# Substitutions in a Minibinder Against a Bacterial Toxin 43 Domain

The starting design was an 84-residue minibinder that laid three strands against a Bacterial toxin 43 domain-containing protein from Pseudomonadota.

Target sequence: MNAGTSSTKALENFSPKRGSVEYIFDPNTSTLIVGNGRWTHSPLAASIKADTGSVVGGMFSRGSNGAMSTNEASGHFWRNWTPEVRQQFNQMMRSRGFDHLHHEGM

Starting design: DPVRSVKAMGKLVPLPDGRYRLKLMLFVLDPDGDIDYAVMVKIPKSRRFRPGRRYRLHERVRFRDPNGRDREANVDVDVVAPPN

Predicted complex (target, then binder):
């Protein structure tokens, strides 16, 4: 069963069917996975073998105009966010060409 | 629907007019006391606070859970109004 997508090309056109889906970002590897709506944060992080002590996550959504939105709402991983990890995440998303991402941090 | 077990973390965000808006992270707990899920909520009402002061706020919040159902909770949060 597929956990989600890490591909920049697949994410360019991805829009969750309803609301938002979980995503995981592993700052140790700069690896992003956006779930398919069937996986919570913990199993999604396991699918990329992320270290639970450092991995971050939240919810991903996309508006009808194509704008991407992320937040930091993950019950398992909310404490792992730091200003440095947030900066790394934003830089990773920009490097993929997602310059119009809105990331809402706590 | 009411949520019976929730913990909250809050942050006051300064606005250009000198008021503040409350942002919340809600942690909804399962019966064992572990976090079941989390949700971020922006309280739309802006309020005046004295910068640097600590406040205990009591909020009735409505939100949508991961399954798309409307929920509500009463939460208490301790926040500090940052310099503005």

The binder's Met9 and Phe27 rested on target Trp78, while its Met25, Ile35, Ala38 and Met40 covered parts of the target loop around Ala73. At the target's C-terminal end, binder Lys11 hydrogen-bonded to the Met106 backbone, and binder Lys23 formed a salt bridge with Glu104 and a hydrogen bond to the Gly105 backbone.

All structures and binding effects described here came from computation, not measurement. Each step altered the best design so far, called the template, and was compared with it.

## Step 1: N67P

The N67P variant was predicted to be better able to bind the target. In a binder loop, Asn67 had made no lasting contact, and proline only grazed target Arg18 and Gly19. So light a touch explained little, although proline may have usefully stiffened the loop. The variant became the template.

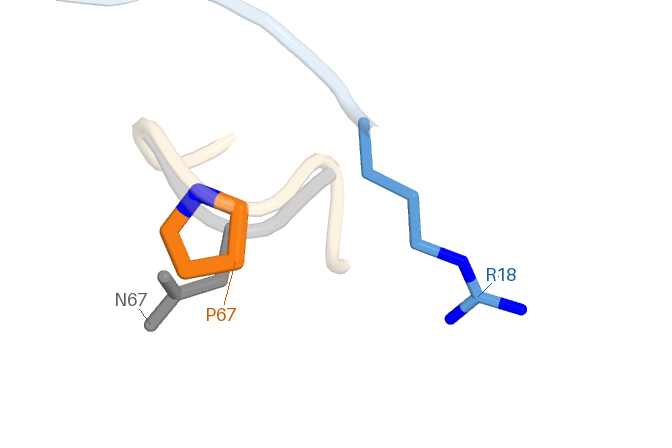
N67P near target Arg18, with the earlier binder laid onto the new pose, the old side chain in gray, the new one in orange and target residues in blue. Here and below, any dashes link polar atoms that lie close in one sampled model; the text counts only contacts that most of the models share.

## Step 2: K23Y

With K23Y, the modelled interaction suffered greatly. Lys23, on the binder's second strand, had engaged target Glu104 and Gly105, whereas the variant found no reliable placement. Tyrosine cannot form a salt bridge, and its ring probably fitted poorly where a slender chain had lain. Lysine was retained.

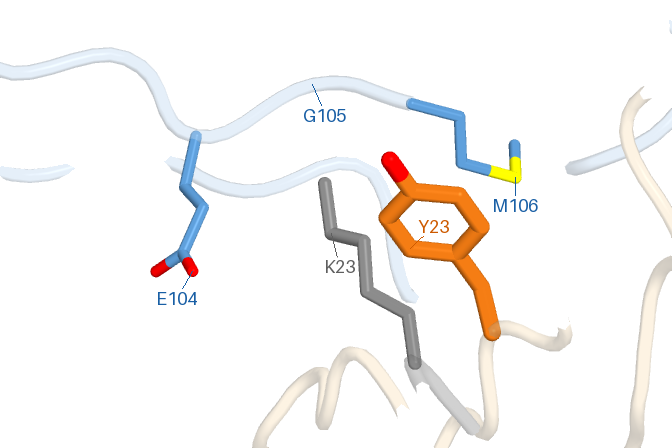
K23Y with target Glu104, Gly105 and Met106.

## Step 3: M9L and F27L

Per the model, M9L with F27L probably impaired recognition severely. Both original side chains had lain against target Trp78, with Phe27 also reaching Gly75, and no dependable pose remained. Losing the aromatic ring may have weakened this packing, but the two effects could not be separated. Neither substitution was kept.

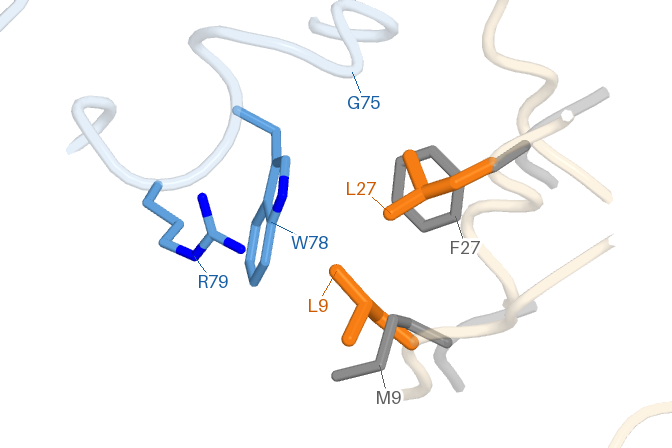
M9L and F27L with target Gly75, Trp78 and Arg79.

## Step 4: L24E, V39I and P67Q

The variant carrying L24E, V39I and P67Q was expected to be far less able to bind. The original residues had only brushed the target: Leu24 at Met106, Val39 at Ala73, and Pro67 at Arg18 and Gly19. These faint contacts hardly explained why the pose became uncertain; a charge replacing a strand leucine may have disturbed the binder's fold. The template stood.

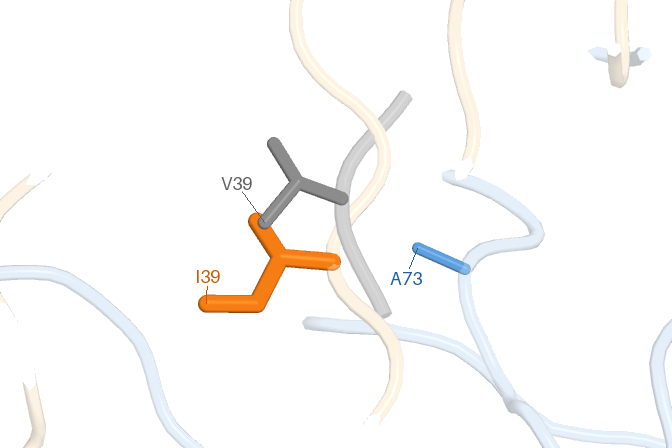
V39I near target Ala73, with the variant laid onto the template's pose.

## Step 5: M40S and P66Y

The predicted interaction suffered heavily under M40S and P66Y. Met40, on the binder's third strand, had spanned target Asn71 to Ala73 and Glu104 to Met106. Binder Pro66 had touched target Met59 and shared a backbone hydrogen bond with Ser20. The variant could not be placed with confidence, perhaps because serine was too small to bridge those surfaces, though tyrosine may have contributed. Both were discarded.

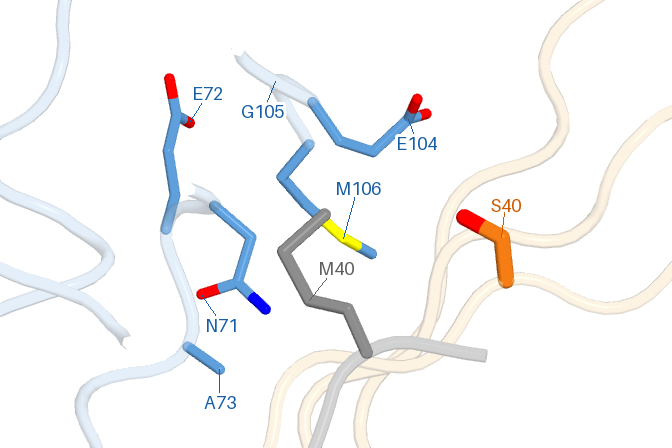
M40S among target Asn71 to Ala73 and Glu104 to Met106, with the variant laid onto the template's pose.

## Step 6: F27W and D36K

In the model, F27W with D36K probably did great harm to recognition. Binder Phe27 had covered target Gly75 and Trp78, while Asp36 had no persistent partner. No convincing pose emerged. The larger ring may have crowded the site, but the charge reversal could also have been responsible. The template was unchanged.

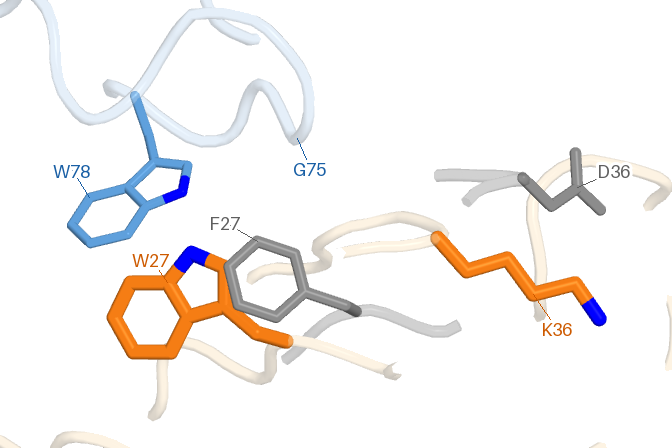
F27W and D36K with target Gly75 and Trp78.

## Step 7: P66K

The P66K variant was computed to be better able to bind. Proline's contacts with target Ser20 and Met59 gave way to a salt bridge with Glu22. The gain may have come from that pairing or simply from freeing the binder's loop of this proline. Lys66 was carried forward.

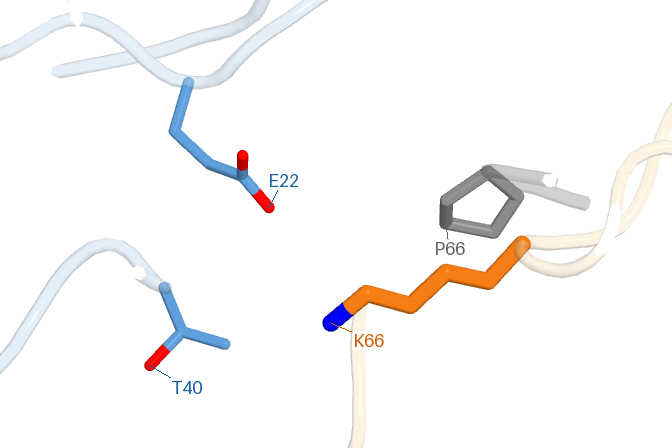
P66K near target Glu22 and Thr40, with the earlier binder laid onto the new pose.

## Step 8: M25D

With M25D, the predicted interaction suffered badly. Met25, on the binder's second strand, had nestled against target Ala73, Trp78 and Met106, and the variant lacked a trustworthy pose. A short, charged side chain was presumably costly to bury on this nonpolar patch. Methionine stayed.

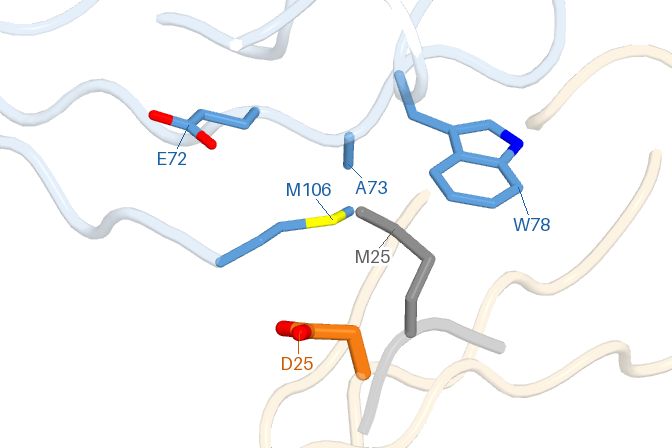
M25D with target Glu72, Ala73, Trp78 and Met106.

## Step 9: A38D and K42R

Per the model, A38D with K42R probably enhanced recognition. On the binder's third strand, Asp38 kept alanine's contacts with target Ala73 and Ser74 and added hydrogen bonds to His41 and the Gly75 backbone. Arg42 preserved lysine's salt bridge and packing with target Glu104.

Elsewhere, binder Lys66 gained contacts with target Ser20 and Gly37, while binder Met40 lost touch with Glu104. The new hydrogen bonds offered a plausible explanation, but neither substitution was tested alone. Both entered the template.

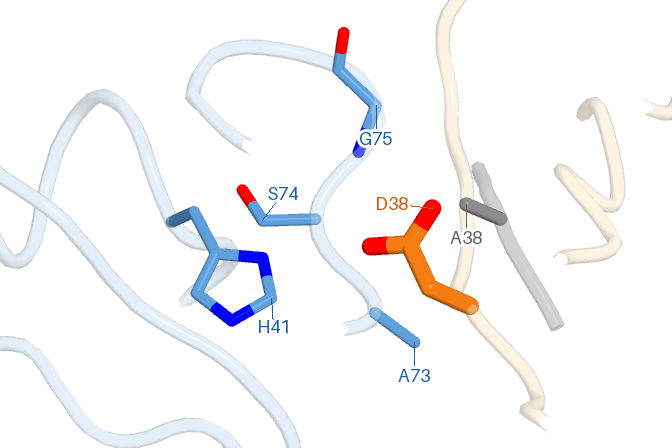
A38D with target His41, Ala73, Ser74 and Gly75.

## Step 10: K23R, D38S and M40R

The variant with K23R, D38S and M40R was predicted to be much less able to bind. Binder Lys23 had paired with target Glu104, Asp38 had bonded to His41, and Met40 had lain against Asn71, Glu72 and Met106. With all three replaced, the pose was unresolved, and no single cause could be assigned. None was adopted.

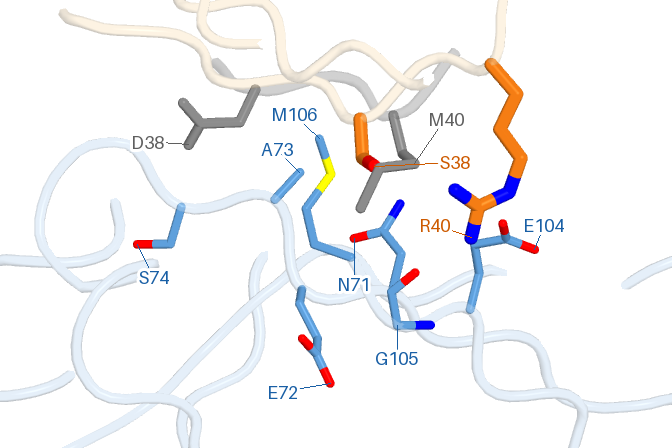
D38S and M40R with target Asn71 to Ser74 and Glu104 to Met106, with the variant laid onto the template's pose.

## Step 11: K11W

The computed interaction suffered sharply with K11W. Lys11, on the binder's first strand, had lain along target Met106 and hydrogen-bonded to its backbone. The variant had no dependable placement, suggesting that a rigid indole could not replace a flexible chain with a charged tip at the target's C-terminus. Lysine remained.

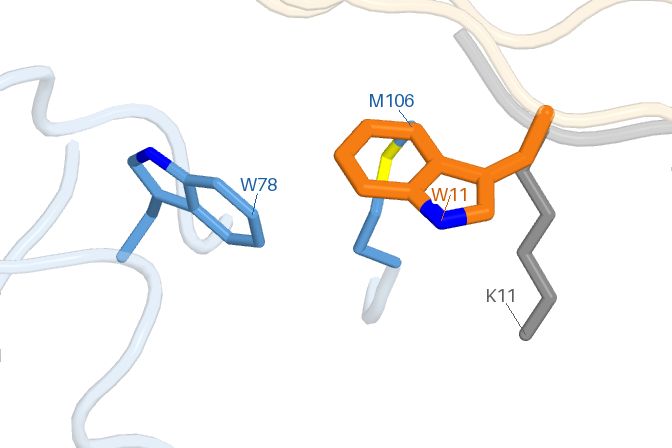
K11W near target Trp78 and Met106, with the variant laid onto the template's pose.

## Step 12: G10A

According to the model, G10A probably impaired recognition greatly. Binder Gly10 had only skimmed target Met106, yet adding a methyl group left the pose uncertain. The contacts did not account for this; the first strand may have needed glycine's small size or backbone freedom. Glycine was kept.

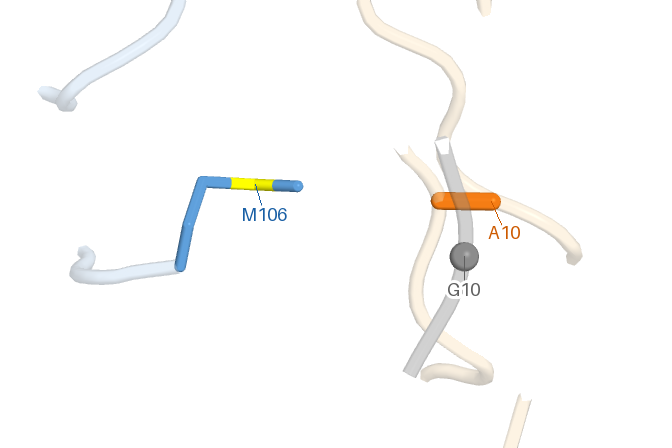
G10A beside target Met106.

## Step 13: K23R, D38S and K66P

The variant combining K23R, D38S and K66P was expected to be far less able to bind. Arg23 still bonded to the target's Gly105 backbone but lost the Glu104 salt bridge and Met106 packing. Ser38 kept the contacts with target Ala73 to Gly75 but not the bond to His41. Pro66 kept the backbone bond to target Ser20 and returned to Met59, giving up Glu22 and Gly37. Any of these losses could have contributed, and the template stood.

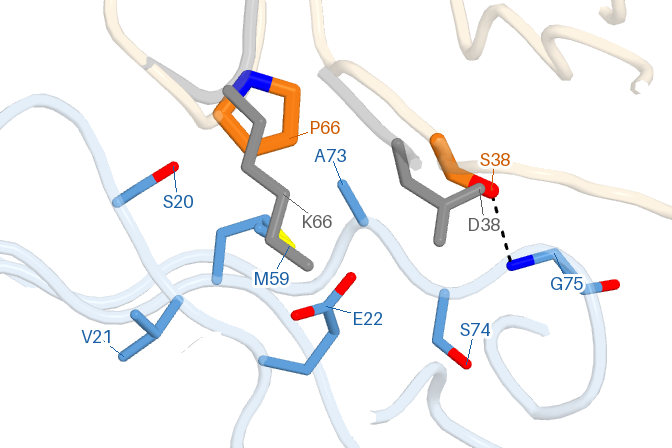
K66P and D38S with target Ser20 to Glu22, Met59 and Ala73 to Gly75.

## Step 14: M9V, I35P and D36H

The modelled interaction benefited from M9V, I35P and D36H together. Val9 stayed on target Trp78 but lacked methionine's reach to Met106. Pro35 extended isoleucine's contact with target Gly75 to His76, and His36, like the aspartate before it, only brushed target Glu22 and Thr40.

Binder Asp34 also gained a hydrogen bond to target His76, Phe27 reached Ser74, and Met40 exchanged Glu72 for Glu104. Proline may have shaped the binder's loop to meet His76, although the gain could be credited only to the set. All three were carried forward.

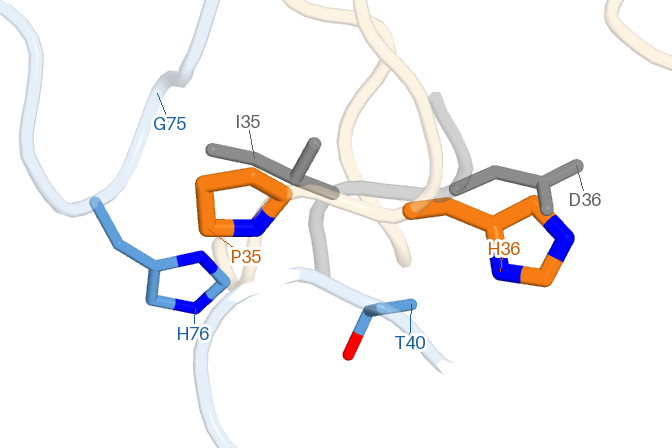
I35P and D36H with target Thr40, Gly75 and His76.

## Step 15: K66D

Per the model, K66D probably left recognition about intact. Binder Lys66 had formed a salt bridge with target Glu22 and a hydrogen bond to the Gly37 backbone, whereas aspartate made no lasting contact. Those bonds thus seemed dispensable in this template, and the gain in step 7 may have owed more to removing proline. Lysine was retained.

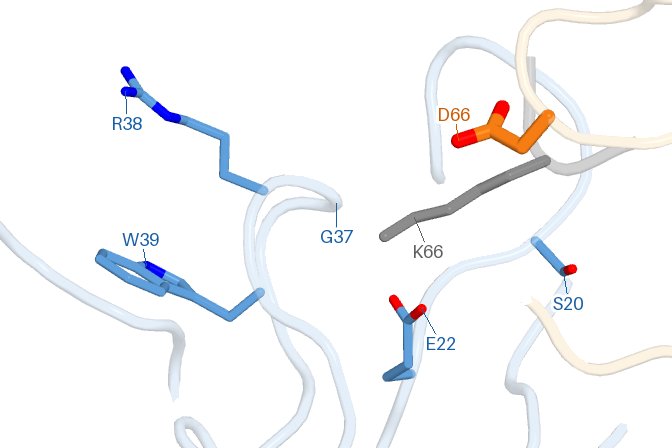
K66D with target Ser20, Glu22 and Gly37 to Trp39.

## Step 16: K23R

The K23R variant was predicted to be far less able to bind. Binder Lys23 had engaged target Glu104, Gly105 and Met106, and arginine yielded no reliable pose despite its matching charge. The site apparently depended on lysine's shape as well. This substitution alone might therefore have sufficed for the declines in steps 10 and 13. It was not kept.

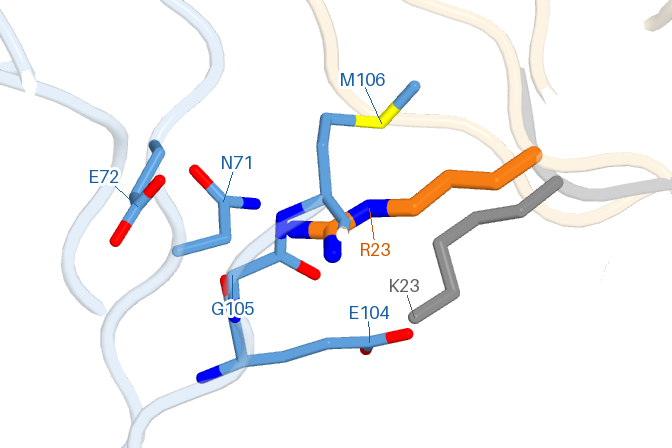
K23R with target Asn71, Glu72 and Glu104 to Met106, with the variant laid onto the template's pose.

## The resulting design

The best design came from step 14 and carried M9V, I35P, D36H, A38D, K42R, P66K and N67P. It was predicted to bind far better than the starting design, with a confidently modelled interface.

Final design: DPVRSVKAVGKLVPLPDGRYRLKLMLFVLDPDGDPHYDVMVRIPKSRRFRPGRRYRLHERVRFRDKPGRDREANVDVDVVAPPN

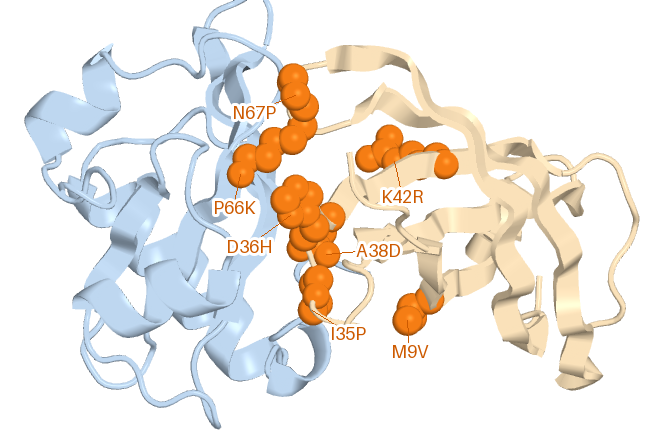
The final complex, with the target in pale blue, the binder in pale orange and side chains differing from the start as orange spheres.

## What the target asked of a binder

The predictions favored nonpolar cover for target Ala73, Trp78 and Met106, supplied by binder Met25 with Val9, Phe27 and Met40 around it. At the target's C-terminal end, they favored lysines at binder positions 11 and 23, glycine at 10, and a basic side chain at 42 facing Glu104. Toward target His41 and Gly75 to His76, the favored designs offered the hydrogen-bonding Asp38 and Asp34, together with Pro35. In the binder's outlying loop, proline suited position 67, while either lysine or aspartate served at 66.

The clearest things to avoid were aspartate at binder position 25, tryptophan at 11, alanine at 10, and tyrosine or even arginine at 23. Replacements of Phe27 and Met40 also fared poorly in the predictions, but were tried only alongside other substitutions.